Mutating a minibinder against a Cellulomonas DUF1801 protein

The target is a DUF1801 domain-containing protein from an unclassified Cellulomonas.

Target sequence: MAENVEEYLETFEPDVQGILQSVRLAIHRGVPGASEEIHEGVPAILLGDRCAFHFGGTAHDVRLSPVPHFDGPLEADVSRYRADDDAVCFLYTEDVPYELIQHLASAIGAQHLETQQPTV

Starting binder sequence: SAEEYRAALRDPRLRPLYERAKAFLREEGDEEGLRRAERAQRQIAMNAVFILFRHLERMGGSPRGRELADALADLFLRVLEEAQRAR

The two are predicted to dock like this:
Amino acid sequence: MAENVEEYLETFEPDVQGILQSVRLAIHRGVPGASEEIHEGVPAILLGDRCAFHFGGTAHDVRLSPVPHFDGPLEADVSRYRADDDAVCFLYTEDVPYELIQHLASAIGAQHLETQQPTV
Amino acid sequence: SAEEYRAALRDPRLRPLYERAKAFLREEGDEEGLRRAERAQRQIAMNAVFILFRHLERMGGSPRGRELADALADLFLRVLEEAQRAR
């Protein structure tokens, strides 16, 4: 079982590894200061010590989860990529929208921080 | 794909920025980051961009490092998307 994200990525075919690394880059560009861990065999993106979401590869796509519902135009852009279980999926055989993924990660991070802020 | 990554790294806009990123790490004394990036460049060039990004991003108290990291990542991802559309 992989102990870190670099080991996790190395388990994939080179073409898929490239896609996952580029998604990883887009995520970190969208959520500055995020850290990474492996949770139950899958990369987790953390803000502070709390997990905001996971990303990983399947046989056919890269998945980010959980992806909350957004109010506004980002949801319109994301909706066609939504799958069951609050996942958003991008097929390896189609164009991968790295800029959208950056914006998606930023929105998840912003919403996650809002739930952490004290009300007082 | 692997071919799309190799094409992206040959983009003439990316090369100067990539070399500036390495030069910045050298100036700041990040010998480990430089060594890792240069090793990755010879093996899996896409890993080199991510290594440079993370080392530049983590240079605390240096807005120049963060700005360069952002510029490198943004350009690389844009070039990848362009390569996808051109096939």

All structures and binding effects described here are predicted by computation, and none is measured in a laboratory.

The first mutant is p.Val49Ile/p.Phe50Met/p.Glu81Pro. In the starting binder, Val49 grazes target Leu25, Phe50 lies against target Gln21, Arg24, Leu25 and His28, and Glu81 hydrogen bonds to the target backbone at Tyr98 and Glu99. The combination is predicted to be strongly deleterious. No reliable bound structure emerges, so new contacts cannot be read. Proline may disrupt the binder's fifth helix, but its effect is not separated from the others.

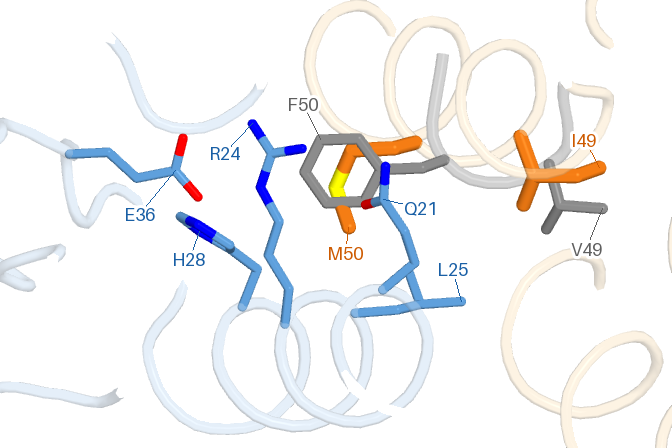
Binder mutations p.Val49Ile/p.Phe50Met near target Gln21, Arg24, Leu25 and His28, with old side chains gray, new ones orange and target residues blue. In every panel, a dashed line is a polar contact in that particular model; only those that persist from model to model count as bonds in the text.

Again from the starting binder, p.Phe50Trp/p.Phe53Tyr changes two rings on the fourth helix. Phe50 covers the target helix from Gln21 to His28, and Phe53 meets target Leu25, His28 and Arg29. The pair is predicted to be beneficial and becomes the working design. Trp50 keeps the same partners, while Tyr53 and binder Arg54 stop packing against His28, and binder Arg36 loses a salt bridge to target Glu6. The larger indole may cover its patch more fully.

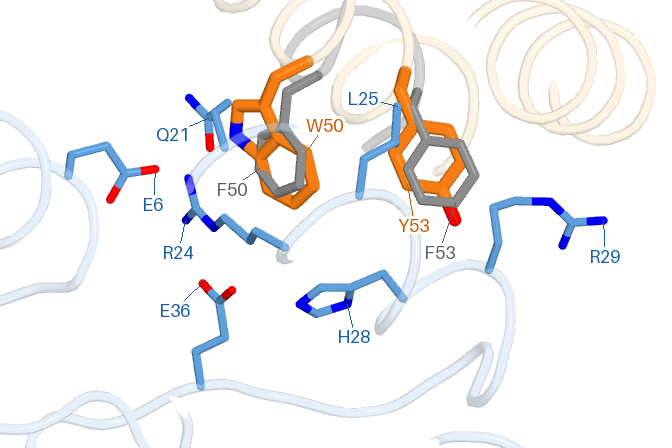
Binder mutations p.Phe50Trp/p.Phe53Tyr with target Gln21, Arg24, Leu25, His28 and Arg29.

On the fifth helix, p.Gln84Leu replaces a glutamine that rests against target Asp95 and Val96 and hydrogen bonds to the Val96 backbone. The prediction is strongly deleterious. Leucine only brushes target Asp95 and Tyr98, and binder Glu81 loses contact with target Pro97. A branched, nonpolar side chain probably fits poorly against the polar edge of this loop.

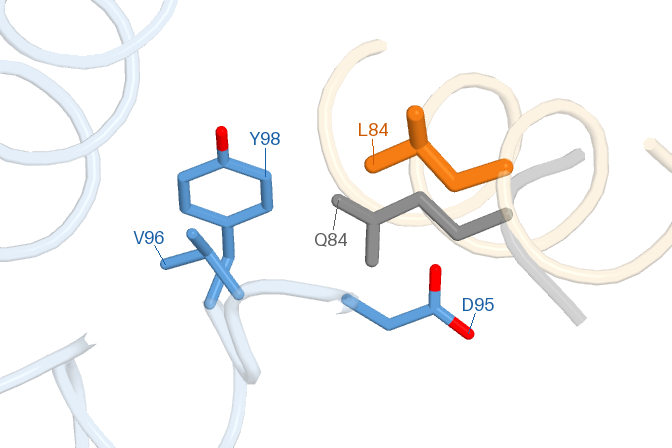
Binder mutation p.Gln84Leu with target Asp95, Val96 and Tyr98.

The mutant p.Asp70Trp/p.Leu77Val alters the same helix, where Asp70 forms a salt bridge with target Arg29 and Leu77 nestles among target Ser22, Leu25, Ala26 and Tyr98. It is predicted to be strongly deleterious. Trp70 touches Arg29 without pairing with its charge, Val77 reaches only Tyr98, and contacts shift as far away as the binder's first helix. Both the lost charge pair and the underfilled hollow could contribute.

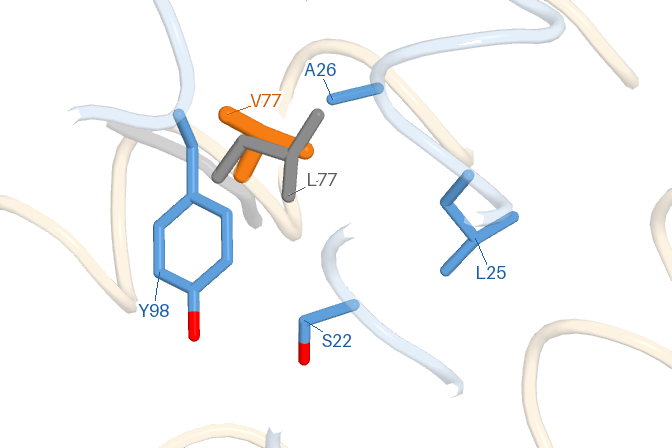
Binder mutation p.Leu77Val with target Ser22, Leu25, Ala26 and Tyr98.

With p.Arg54Lys, the change falls on a fourth-helix arginine that has no lasting target contact in the working design. This mutation is predicted to be neutral and is not kept. Lysine finds no stable partner either, so exchanging one positive side chain for another seems to matter little here.

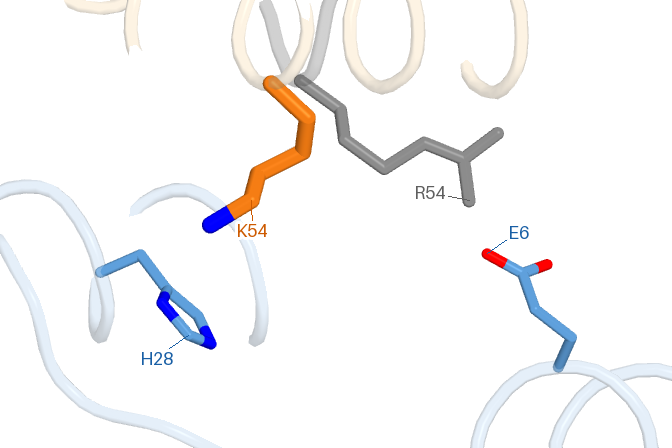
Binder mutation p.Arg54Lys with target Glu6 and His28.

Next comes p.Asp74Arg/p.Gln84Asn. Binder Asp74 pairs with the charge of target Arg29, and Gln84 bonds to the backbone of target Val96. The computed effect is deleterious. Arg74 puts a positive charge beside Arg29, Asn84 hardly reaches target Asp95, and binder Arg87 loses its salt bridge to Asp95. Repulsion and a shortened amide are both plausible causes, apparently outweighing a new hydrogen bond from binder Glu57 to the backbone of target Gly33.

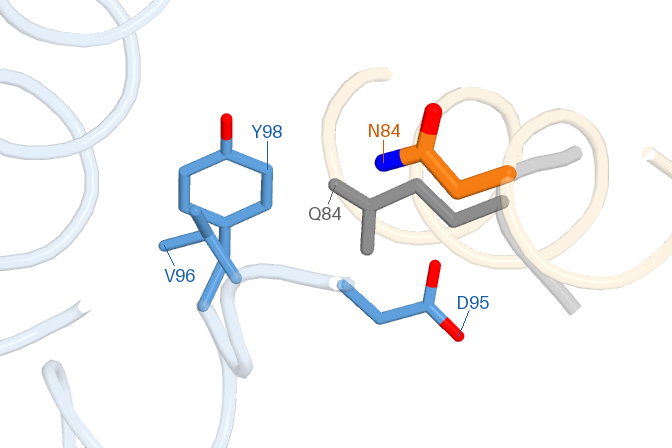
Binder mutation p.Gln84Asn with target Asp95, Val96 and Tyr98.

The mutant p.Tyr5Arg/p.Leu77Ile/p.Glu81Asp spans the first and fifth helices. Tyr5 hydrogen bonds to the target backbone at Gly18 and Ile19, Leu77 sits between target Ser22 and Tyr98, and Glu81 touches target Pro97 and bonds to the backbone of target Glu99. Together the mutations are predicted to be deleterious. Arg5 bonds instead to the backbone of target Asp15, Ile77 trades Ser22 for target Arg29 and Glu99, and Asp81 stays near the negative Glu99. Contacts remain plentiful and do not readily explain the result.

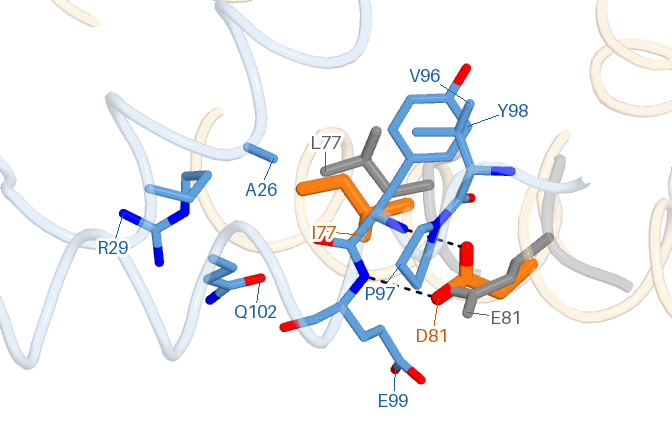
Binder mutations p.Leu77Ile/p.Glu81Asp with target Ala26, Arg29, Pro97, Tyr98 and Glu99.

The reversion p.Tyr53Phe removes the hydroxyl from a ring lying on target Leu25 and Arg29. It is predicted to be neutral, so Tyr53 stays. Phenylalanine keeps both contacts and regains target His28. Since the hydroxyl appears dispensable, the earlier gain most likely comes from binder Trp50.

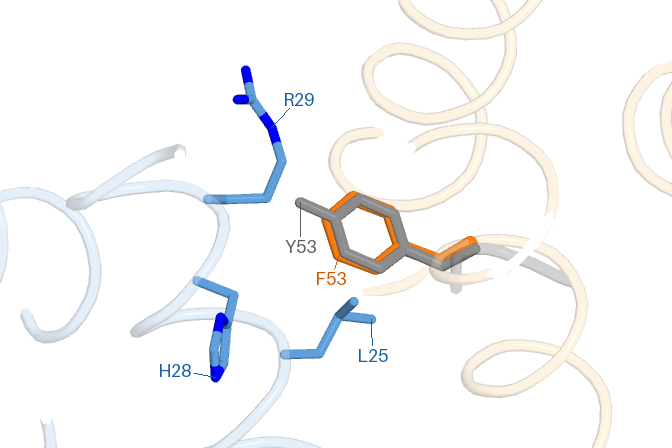
Binder mutation p.Tyr53Phe with target Leu25, His28 and Arg29.

In p.Asn47Ser/p.Leu80Met/p.Glu81Asn, the outgoing Asn47 hydrogen bonds to target Gln17 and Gln21, Leu80 leans on target Tyr98, and Glu81 meets target Pro97 and Glu99. A strongly deleterious effect is predicted. Ser47 scarcely reaches either glutamine, Met80 retains Tyr98, and Asn81 moves its backbone bond to Tyr98. Serine may be too short to preserve the fourth helix's hydrogen bonds, although the other mutations could share the cost.

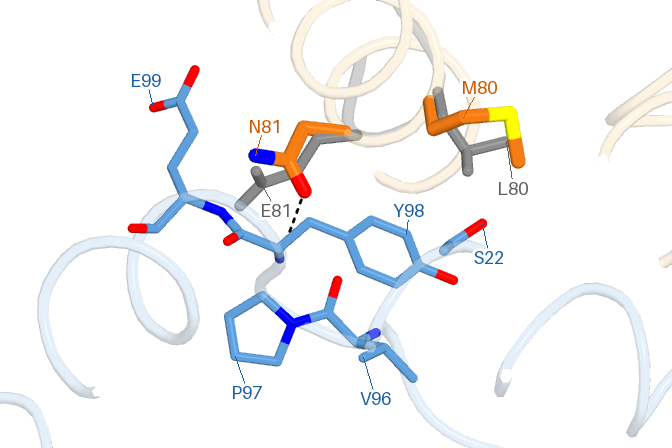
Binder mutations p.Leu80Met/p.Glu81Asn with target Pro97, Tyr98 and Glu99.

The mutant p.Glu81Leu/p.Gln84Met replaces two side chains that bond to the target backbone, at Glu99 and Val96 respectively. It comes out neutral in the prediction and is set aside. Leu81 lies against target Tyr98, Met84 has no persistent contact, and binder Tyr5 loses its backbone bonds. Removing a negative charge near Glu99 may offset these losses, or flexible methionine may suit position 84 better than leucine does. The Val96 bond is evidently not essential in every setting.

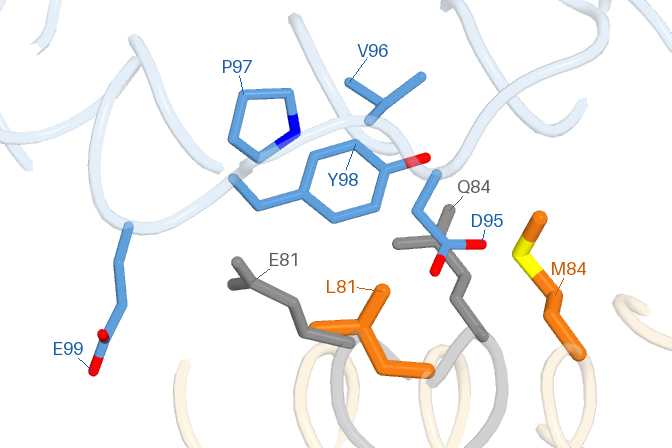
Binder mutations p.Glu81Leu/p.Gln84Met with target Asp95, Val96, Pro97, Tyr98 and Glu99.

With p.Ala73Leu, a fifth-helix methyl group facing target Leu25 and Arg29 becomes a larger side chain. This is predicted to be strongly deleterious. Leu73 keeps both partners, and binder Val49 and Phe76 gain contact with Leu25, but binder Met46 loses target Ser22 and Leu25, and Tyr5 loses its bond to target Gly18. The extra bulk probably forces a close-fitting interface to reseat.

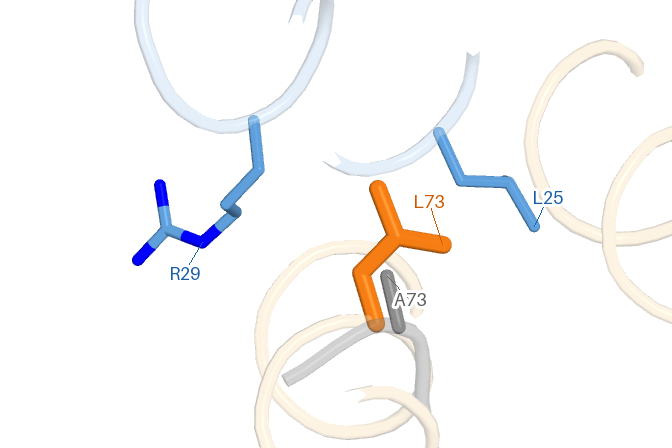
Binder mutation p.Ala73Leu with target Leu25 and Arg29.

At the binder's amino terminus, p.Ser1Thr changes a residue that only skims target Asp15. The mutation is predicted to be deleterious. Threonine makes the same faint contact, so the interface offers no clear explanation.

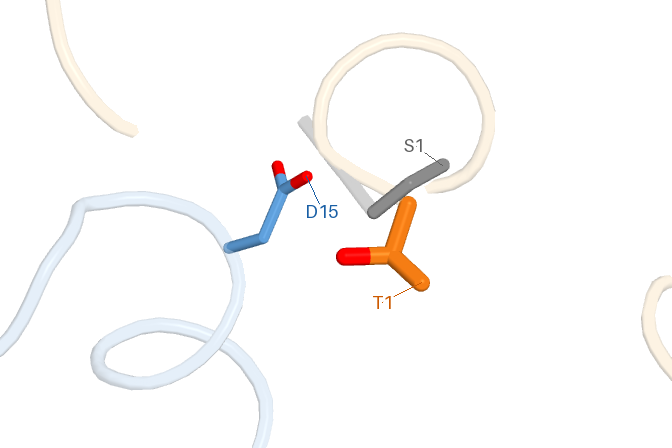
Binder mutation p.Ser1Thr with target Asp15.

Back on the fourth helix is p.Met46Tyr/p.Tyr53Trp. Met46 stretches across target Gly18, Gln21, Ser22 and Leu25, while Tyr53 covers Leu25 and Arg29. The predicted effect is neutral, leaving the working design unchanged. Tyr46 turns toward target Pro14, Gln17 and Gly18, hydrogen bonding to Gln17, and Trp53 adds target His28. The larger rings seem to exchange one set of contacts for another of similar worth.

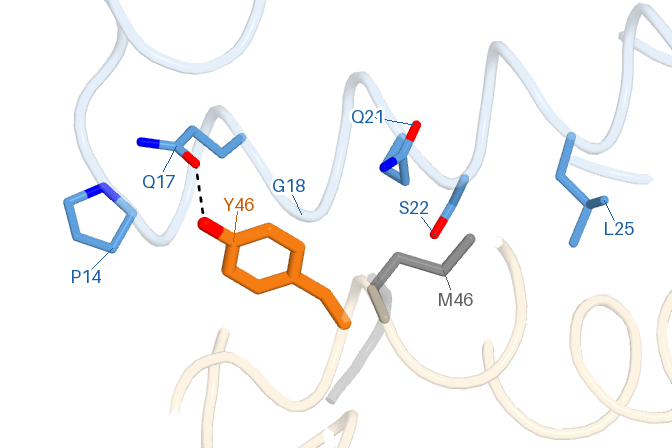
Binder mutation p.Met46Tyr with target Pro14, Gln17, Gly18, Gln21, Ser22 and Leu25.

In the first helix, p.Ala2Leu replaces an alanine whose backbone hydrogen bonds to target Asp15. The mutation is predicted to be beneficial and joins the working design. Leu2 preserves that bond and also settles against target Pro14. It probably buries some of the nonpolar proline ring at the rim of the interface, where there is room to grow.

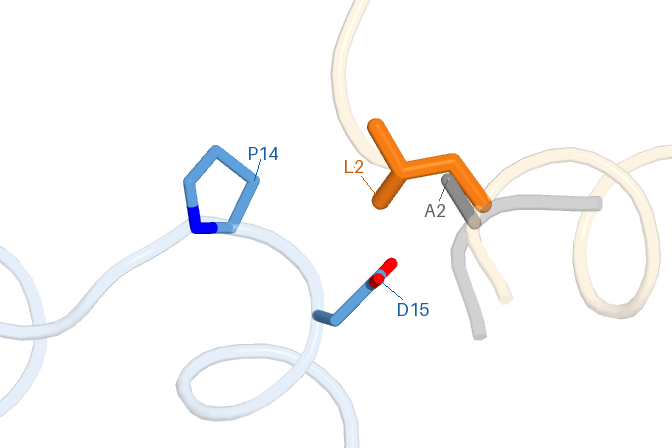
Binder mutation p.Ala2Leu with target Pro14 and Asp15.

On that background comes p.Tyr5Phe/p.Gln43His/p.Met46Ala. Tyr5 bonds to the target backbone at Gly18 and Ile19, Gln43 on the third helix has no regular partner, and Met46 touches target Gln21, Ser22 and Leu25. This mutant is predicted to be beneficial, and all three mutations are carried forward. Phe5 lies on Gly18 and Ile19, His43 reaches target Pro14, Ala46 sits against Gly18, and binder Leu2 gains packing with target Asp15. Closer nonpolar packing around the glycine may help, but no single mutation can be credited.

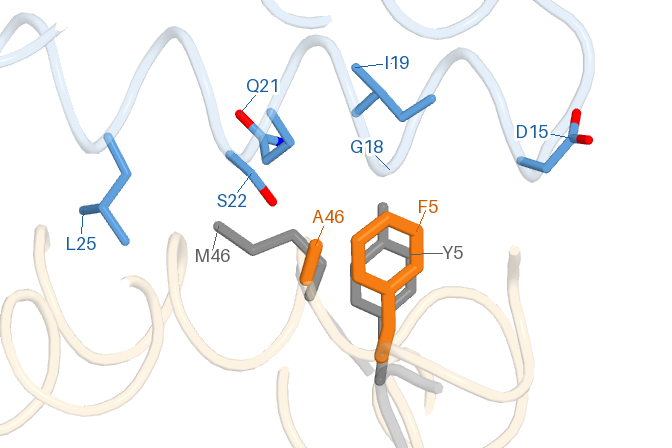
Binder mutations p.Tyr5Phe/p.Met46Ala with target Gly18, Ile19, Gln21, Ser22 and Leu25.

The next mutant is p.Trp50Gln/p.Leu80Met/p.Arg87Asn. In the working design, Trp50 covers target Gln21, Arg24, Leu25 and His28 and hydrogen bonds to target Glu6. Leu80 touches target Tyr98, and Arg87 forms a salt bridge with target Asp95. The prediction is strongly deleterious. Gln50 retains only Arg24 and Leu25, Met80 stays on Tyr98, and Asn87 loses hold of the target. Removing the broad ring is a likely cause, perhaps compounded by the missing salt bridge.

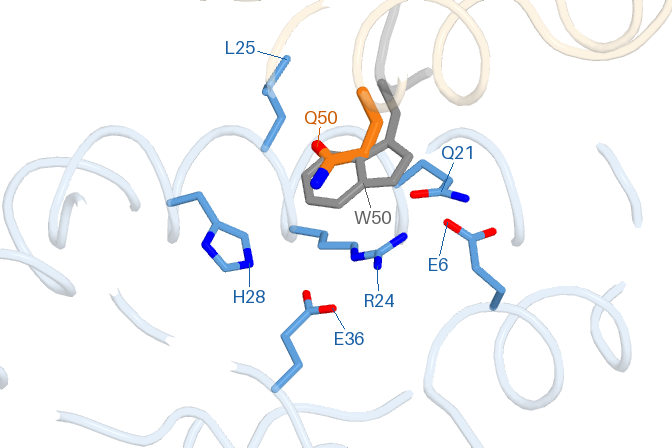
Binder mutation p.Trp50Gln with target Glu6, Gln21, Arg24, Leu25 and His28.

In p.Ser1Gln/p.Glu81Gly, the outgoing Ser1 lightly touches target Asp15, and Glu81 contacts target Pro97 and the Glu99 backbone. The pair is predicted to be neutral and is not adopted. Gln1 lies against target Asp15 and Ile19 and bonds to the backbone of target Tyr92, while Gly81 has no stable contact and binder Trp50 loses its bond to target Glu6. Gains and losses may cancel, helped by the removal of a like charge near Glu99.

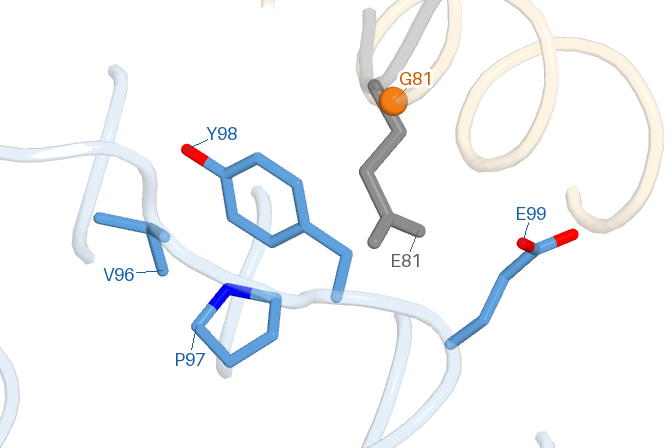
Binder mutation p.Glu81Gly with target Val96, Pro97, Tyr98 and Glu99.

The best design overall carries p.Ala2Leu/p.Tyr5Phe/p.Gln43His/p.Met46Ala/p.Phe50Trp/p.Phe53Tyr. Relative to the starting binder, this set is predicted to be strongly beneficial, and the interface is modelled with confidence.

Final binder sequence: SLEEFRAALRDPRLRPLYERAKAFLREEGDEEGLRRAERAQRHIAANAVWILYRHLERMGGSPRGRELADALADLFLRVLEEAQRAR

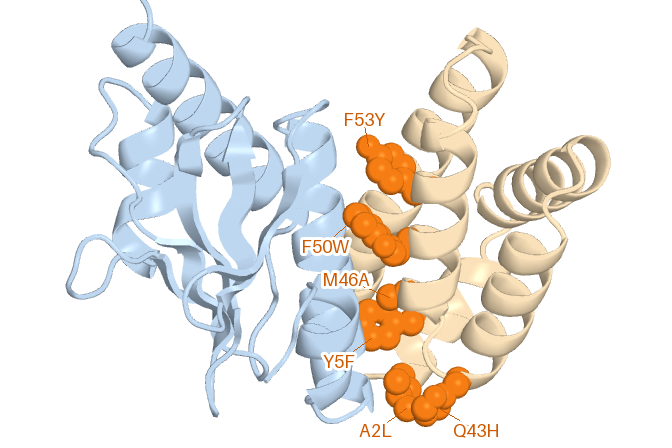
The whole final complex, with the target pale blue, the binder pale orange and side chains that differ from the start as orange spheres.

The predictions favor a binder that covers the target helix around Leu25 with a broad aromatic at position 50, preferably tryptophan, and another ring at 53, where phenylalanine and tyrosine serve about equally. A small alanine at 73 and leucines at 77 and 80 continue this surface toward target Tyr98. Near target Pro14 and Gly18, they favor leucine at 2 and the combination of Phe5, His43 and Ala46.

Around that core, the favored design keeps its polar partners: binder Asp70 and Asp74 for target Arg29, Asn47 for target Gln17 and Gln21, Gln84 for the target's Val96 backbone, and Arg87 for target Asp95. Most of the support for these comes from combined mutations, so their individual worth is uncertain. The predictions argue directly against leucine at 73 or 84 and threonine at 1. Less directly, they discourage proline in the fifth helix, a positive charge facing target Arg29, a beta-branched residue at 77 and loss of the ring at 50.